Designing a minibinder against a Propionibacteriaceae pyridoxamine 5'-phosphate oxidase

This site asks a binder to cover exposed hydrophobic side chains on a set of strands while also satisfying the serines, backbone groups and acidic residues around them. The target is pyridoxamine 5'-phosphate oxidase from Propionibacteriaceae, and the binder is a 71-residue helical protein. All structures and binding effects described here are computed, not measured.

Target sequence: MTSEPGQGVTYFSRLDADECWALLAEAEVGRVAWAHAGGILVIPANYRIHDRTIEFQTTEGGALSRLVEPTVVAFEVDEIDAETAMGWSVLIQGQSGPAAVDSDERVSWLDGERPVWVAITPGQISGRVVSGTKRGGK

Starting binder: RRAFSDAIMRLIEEQEENSVDIARNFVKYLKKFGDKEIIREALDFAEEFAEKHGLEEEFEEIIEELREALR

In silico complex, binder last:
Amino acid sequence: MTSEPGQGVTYFSRLDADECWALLAEAEVGRVAWAHAGGILVIPANYRIHDRTIEFQTTEGGALSRLVEPTVVAFEVDEIDAETAMGWSVLIQGQSGPAAVDSDERVSWLDGERPVWVAITPGQISGRVVSGTKRGGK
Amino acid sequence: RRAFSDAIMRLIEEQEENSVDIARNFVKYLKKFGDKEIIREALDFAEEFAEKHGLEEEFEEIIEELREALR
Repeated sequence: MTSEPGQGVTYFSRLDADECWALLAEAEVGRVAWAHAGGILVIPANYRIHDRTIEFQTTEGGALSRLVEPTVVAFEVDEIDAETAMGWSVLIQGQSGPAAVDSDERVSWLDGERPVWVAITPGQISGRVVSGTKRGGK
Repeated sequence: RRAFSDAIMRLIEEQEENSVDIARNFVKYLKKFGDKEIIREALDFAEEFAEKHGLEEEFEEIIEELREALR
């Protein structure tokens, strides 16, 4: 994944699983993608990590709440700075389902708004670290 | 962001022939986002890498920029 000097290119390397999980632990928002009757949905979610399982909270009746039913999903997180063209991305391919959490924390006390916890169990994790475009940049 | 910085240093080691280009971008990133501890580690890495691979001249500006960022 190298190129000749002086051309607009990106250098990258694959991340191993440990590097991927370390990066995921340093970020807060990812994107959940899955097939739906009308196409593919991609929705951002604020996540946490529990035993190398992705967990996120959503509202009852929202689009993400349907993922308590086992569903093949992709989960992606990235942080790429446009100015420096430095960054990383991590992709998890796995299956959604209900999270096995003790729900002892409340985020809302409003009636009719109850948190729903979804878990994504990874089947595969992959990622890359990226550096720079040389064209027009220094 | 220790995990990212570690991954970039590994990328530099893996791509010696492109290492100067990658390191220049890394310096720009570190000046924007790095704390002093991470910048000091990057400086140590750059000095050691340049000496090991005979790239002292090519890394001269990179090293000076990292030193300046620590002042």

In the starting model, the binder's first helix lays F4, A7 and I8 on a patch formed by target M86, W88 and V129, with L11 against target F12 and S13. Its second helix runs from target Y11 past S131 to D81 and E83. Each mutant is compared with the working design, the best one so far.

Introduced together, N18D, D21N and I22H are a predicted setback for binding. Binder D18 gains a hydrogen bond to target Y11, but position 21 loses its own. H22 hydrogen-bonds to target S131 while binder N25 stops doing so. The polar contacts seem merely to change hands, and binder A3 also slips off target A22 and L23.

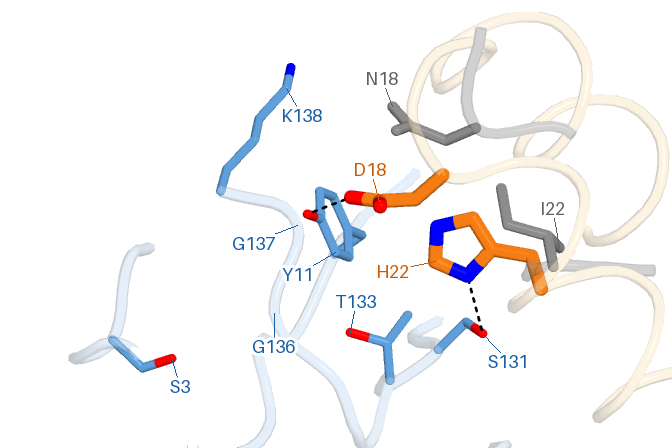
I22H and N18D near target Y11, S131 and T133, with old side chains gray, new ones orange and target residues blue. In every panel, a dashed line is a polar contact in that particular model; the text counts only contacts that most of the models share.

Modelled on its own, K28E neither helps nor hurts predicted binding. The binder's lysine only grazes target T84, whereas the glutamate forms a salt bridge with target K134. An exposed ion pair may gain little over contact with water. The mutation is not kept.

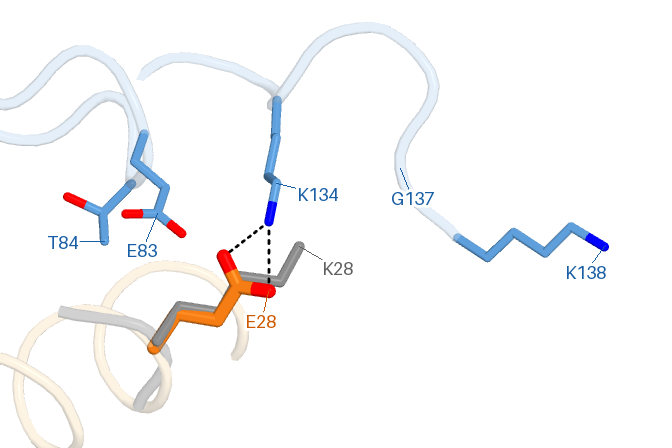
K28E beside target E83, T84 and K134.

With L11N, N18I and F33K, affinity is expected to decrease. Binder N11 hydrogen-bonds to target S13 but gives up the leucine's packing on F12. Binder R10 and E14 lose their bonds to that serine, and A7 leaves target V129. I18 and K33 keep their predecessors' partners, which points to position 11 without isolating it.

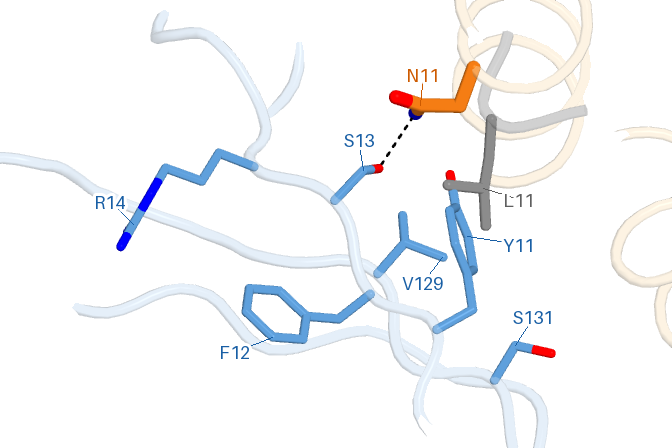
L11N among target F12, S13 and V129.

Combining A3M, R10Y and N25Y is predicted to impair binding severely, and no reliable complex emerges. Binder A3 sits against target A22 and L23, R10 pairs with target E19, and N25 hydrogen-bonds to target S131. Crowding or lost polar contacts could explain the result, but the mutations cannot be separated.

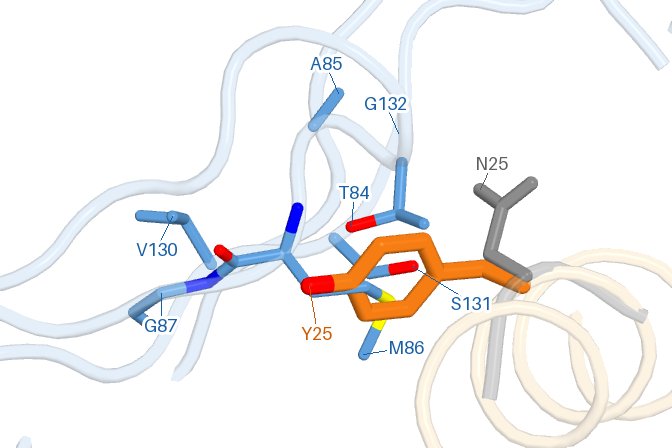
N25Y laid onto the earlier design's pose, near target M86, S131 and G132.

For R10L, I22L and F33M, the predicted call is worse. Leucine cannot reproduce the salt bridge from binder R10 to target E19, or its hydrogen bonds to S13 and the R14 backbone. Binder L22 loses the packing on target Y11, and M33 makes no lasting contact with D81. Any of these losses could contribute.

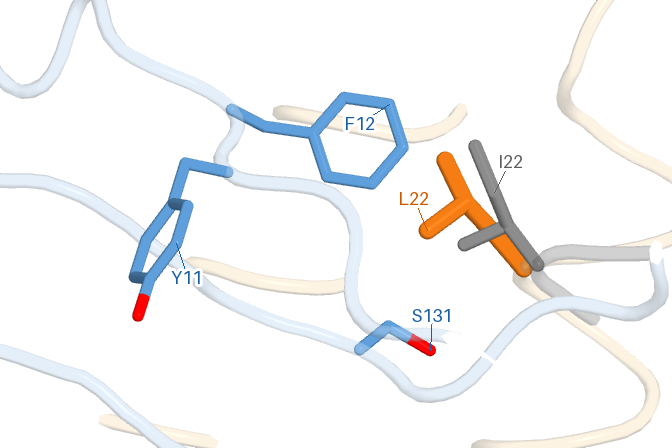
I22L with target Y11, F12 and S131.

Introduced into this binder, A3K, L11T and Q15W are a large predicted setback, leaving no dependable pose. They put a long charged chain at a small packing position, shorten the side chain against target F12, and replace the glutamine that bonds to the F12 backbone. Which matters most is unresolved.

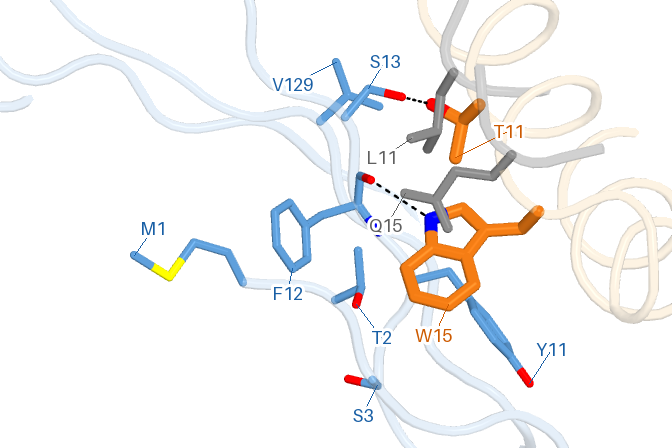
L11T and Q15W near target Y11, F12 and S13.

When Y29G is evaluated, predicted binding is about unchanged. Removing the ring nearly abolishes packing on target T84, and binder F33 loses target D81, while binder R2 gains a backbone hydrogen bond to target E26. The tyrosine appears to contribute little, though it stays in the working design.

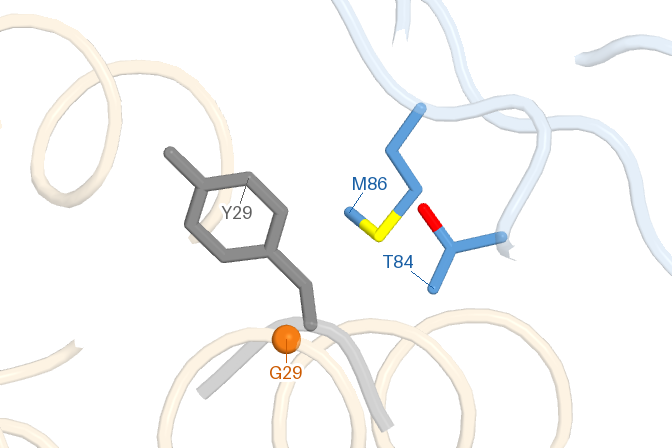
Y29G beside target T84 and M86.

In the event of I8W, affinity is expected to fall sharply. Binder I8 fits against target M86 and V129, but with tryptophan the complex cannot be modelled with confidence. The indole is probably too large for this space, despite being hydrophobic.

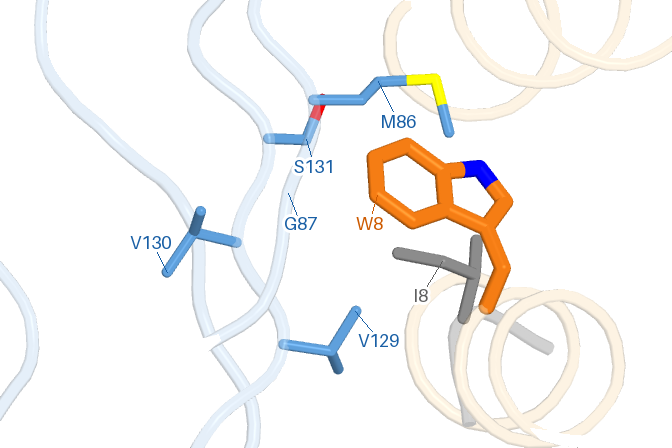
I8W near target M86, G87 and V129.

L11E is predicted to impair binding. Like the earlier asparagine, the binder's glutamate hydrogen-bonds to target S13 and abandons F12. Again binder R10 and E14 lose S13, and A7 loses target V129. This single mutation suggests that a polar group here sacrifices hydrophobic packing and competes with its neighbours for the serine.

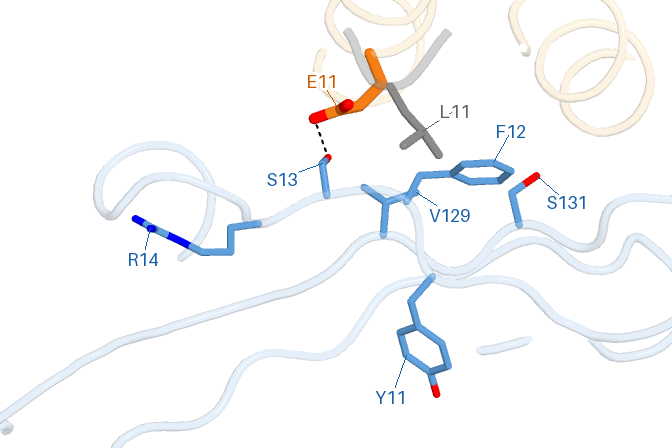
L11E among target F12, S13 and V129.

For L11M, the computed call is better. Methionine keeps the leucine's packing on target F12 and S13 and extends it to Y11 and V129, while binder R10 settles against target E19. A longer, flexible, nonpolar chain seems to fill this space more completely. L11M enters the working design.

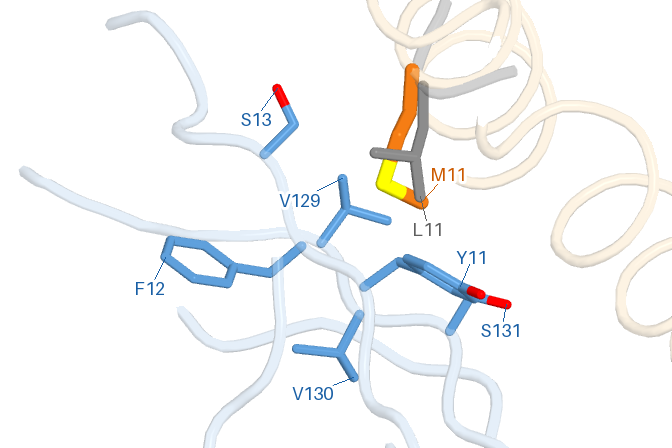
L11M among target Y11, F12, S13 and V129.

Introduced next, R10K is a neutral change for predicted binding. The binder's lysine loses the hydrogen bonds to target S13 and the R14 backbone, but keeps the E19 salt bridge and adds one to D16. Positive charge may be the main requirement at this position. Arginine is retained.

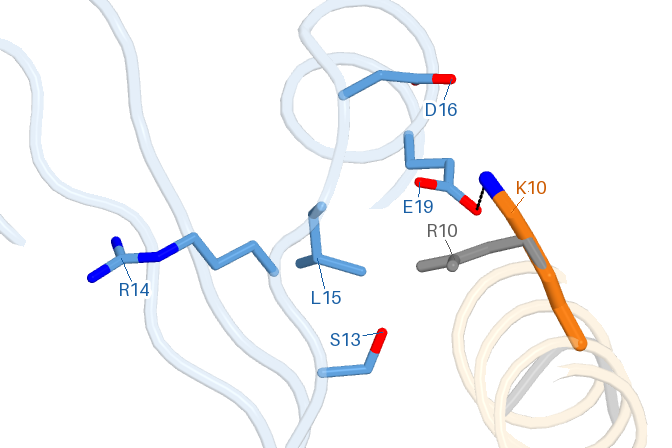
R10K with target S13, R14, D16 and E19.

Evaluated together, Q15K, I22R and F33H hurt predicted binding badly, and no credible pose is found. The mutant replaces the binder glutamine bonded to the target F12 backbone, the isoleucine on target Y11 and S131, and the ring on target D81. Burying arginine at position 22 could be costly, but it is not tested alone.

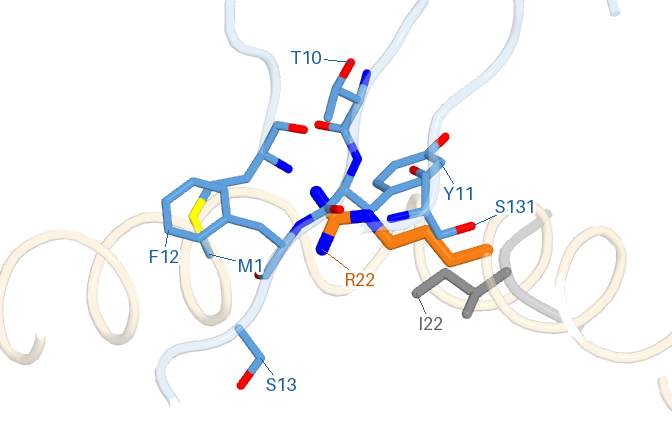
I22R laid onto the earlier design's pose, near target Y11, F12 and S131.

With F26R, affinity is expected to stay put. Binder F26 packs on target M86, which the arginine scarcely reaches, and the hydrogen bond to target S13 passes from binder R10 to Q15. Other binder residues also cover M86, perhaps making the ring dispensable. The mutation is not carried forward.

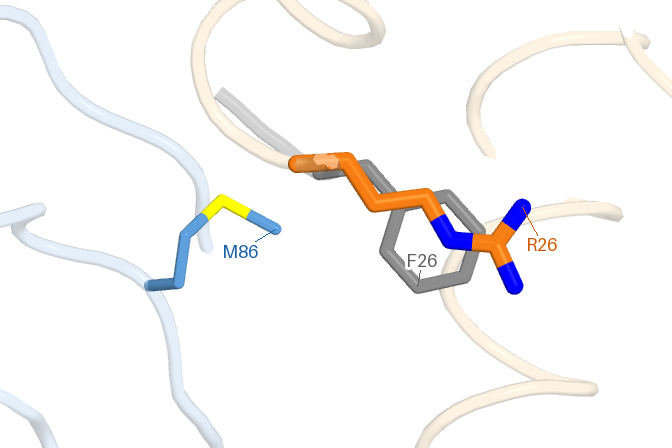
F26R next to target M86.

The combination of I8V, Y29W and E60R is predicted to improve binding. The smaller V8 keeps target M86 but releases V129. Binder Y29, which by now rests on target M86, becomes a tryptophan spanning both T84 and M86. Position 60 has no steady target contact before or after. Broader coverage by the indole is a plausible cause, although no mutant isolates it. All three join the working design.

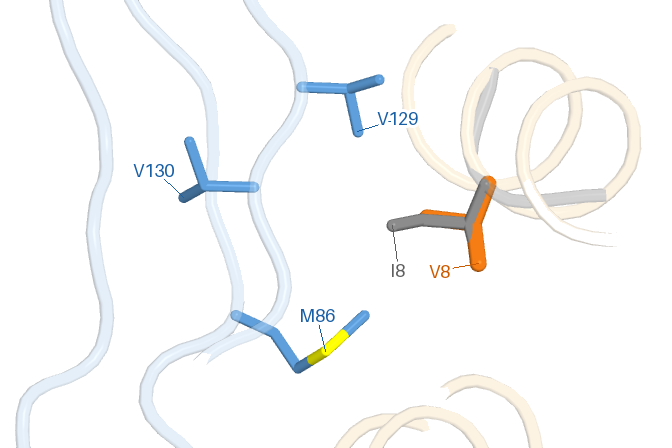
I8V with target M86, V129 and V130.

For R2K, E48A and F59W, the predicted call is no difference. Binder R2 only brushes target E26, while K2 makes a backbone hydrogen bond to it. Positions 48 and 59 remain clear of the target, so the interface changes little. None is kept.

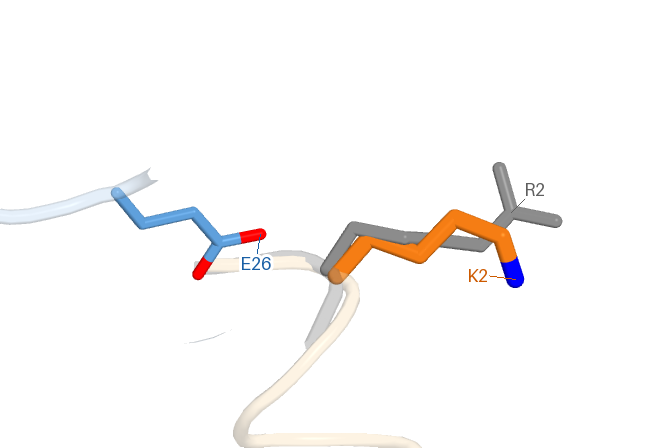
R2K beside target E26.

Introduced as a set, R2K, V27A and K28A are also predicted to be neutral. Binder K2 again bonds to target E26, position 27 has no lasting target contact, and A28 loses most of the lysine's packing on target T84. These edge contacts seem minor, or offset each other, and the working design stands.

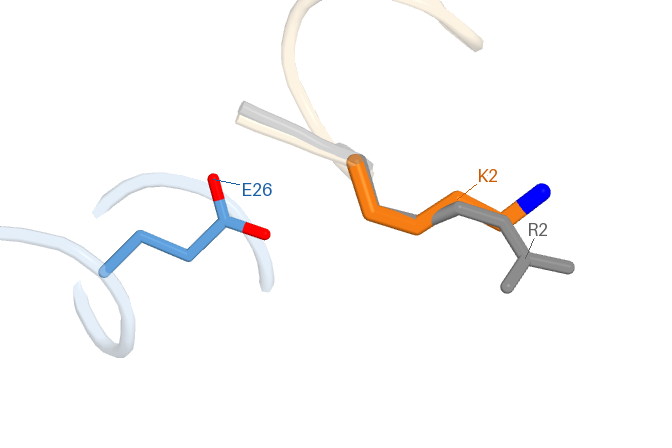
R2K and target E26.

Evaluated together, E14H, N18Y and N25L greatly hurt predicted binding. Binder H14 loses the hydrogen bond to target S13, and Y18 no longer packs on target Y11. L25 still touches target M86 and S131 but cannot make the asparagine's hydrogen bonds to S131 and the G132 backbone. Binder V8 and Q15 also lose their hold on target M86 and F12, respectively, suggesting a wider shift that cannot be assigned to one mutation.

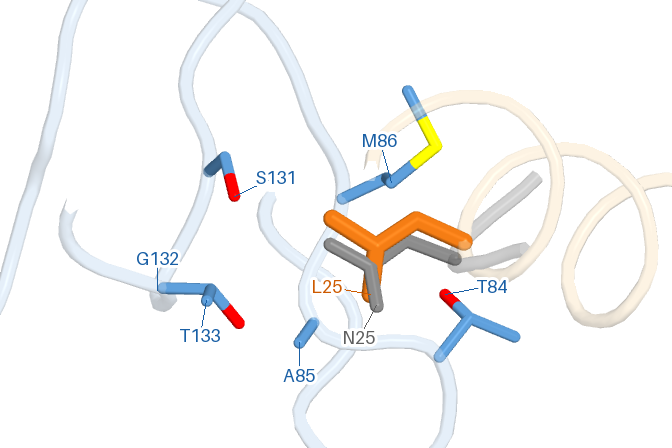
N25L near target M86, S131 and G132.

The best design overall carries I8V, L11M, Y29W and E60R. It is predicted to bind far better than the starting binder, and its interface is modelled with confidence.

Final binder: RRAFSDAVMRMIEEQEENSVDIARNFVKWLKKFGDKEIIREALDFAEEFAEKHGLEEEFREIIEELREALR

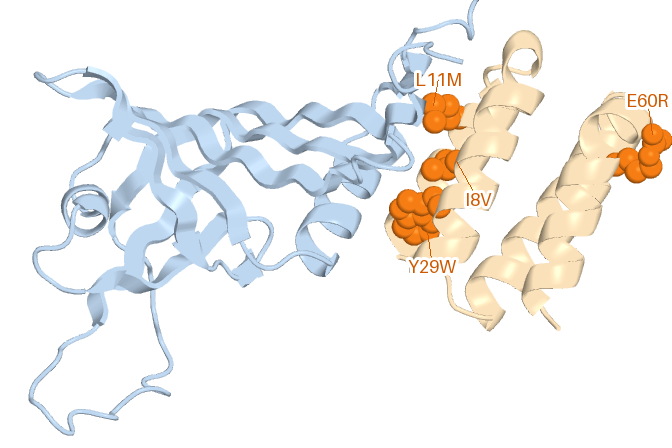
The final complex, with the target pale blue, the binder pale orange and side chains that differ from the start as orange spheres.

The predictions favor a closely fitted hydrophobic centre over target F12, M86 and V129. Binder position 11 does best with methionine, and worse with glutamate. Position 8 accommodates valine or isoleucine but not tryptophan. Binder F4, which covers target M86, G87, W88 and V129, looks central but is never varied. Tryptophan at binder position 29 belongs to a favorable combination, while positions 2, 26 and 28 tolerate the changes tried.

Around that centre, the predictions favor arginine or lysine at binder position 10, facing target E19. They also support keeping binder E14, Q15 and N25 as hydrogen-bonding partners for target S13, F12 and S131, along with a small A3 and with N18, D21 and I22 against target Y11, though this evidence comes from combined mutations. The things to avoid are excess bulk in tight spaces and new polar contacts that displace existing ones or cost hydrophobic packing.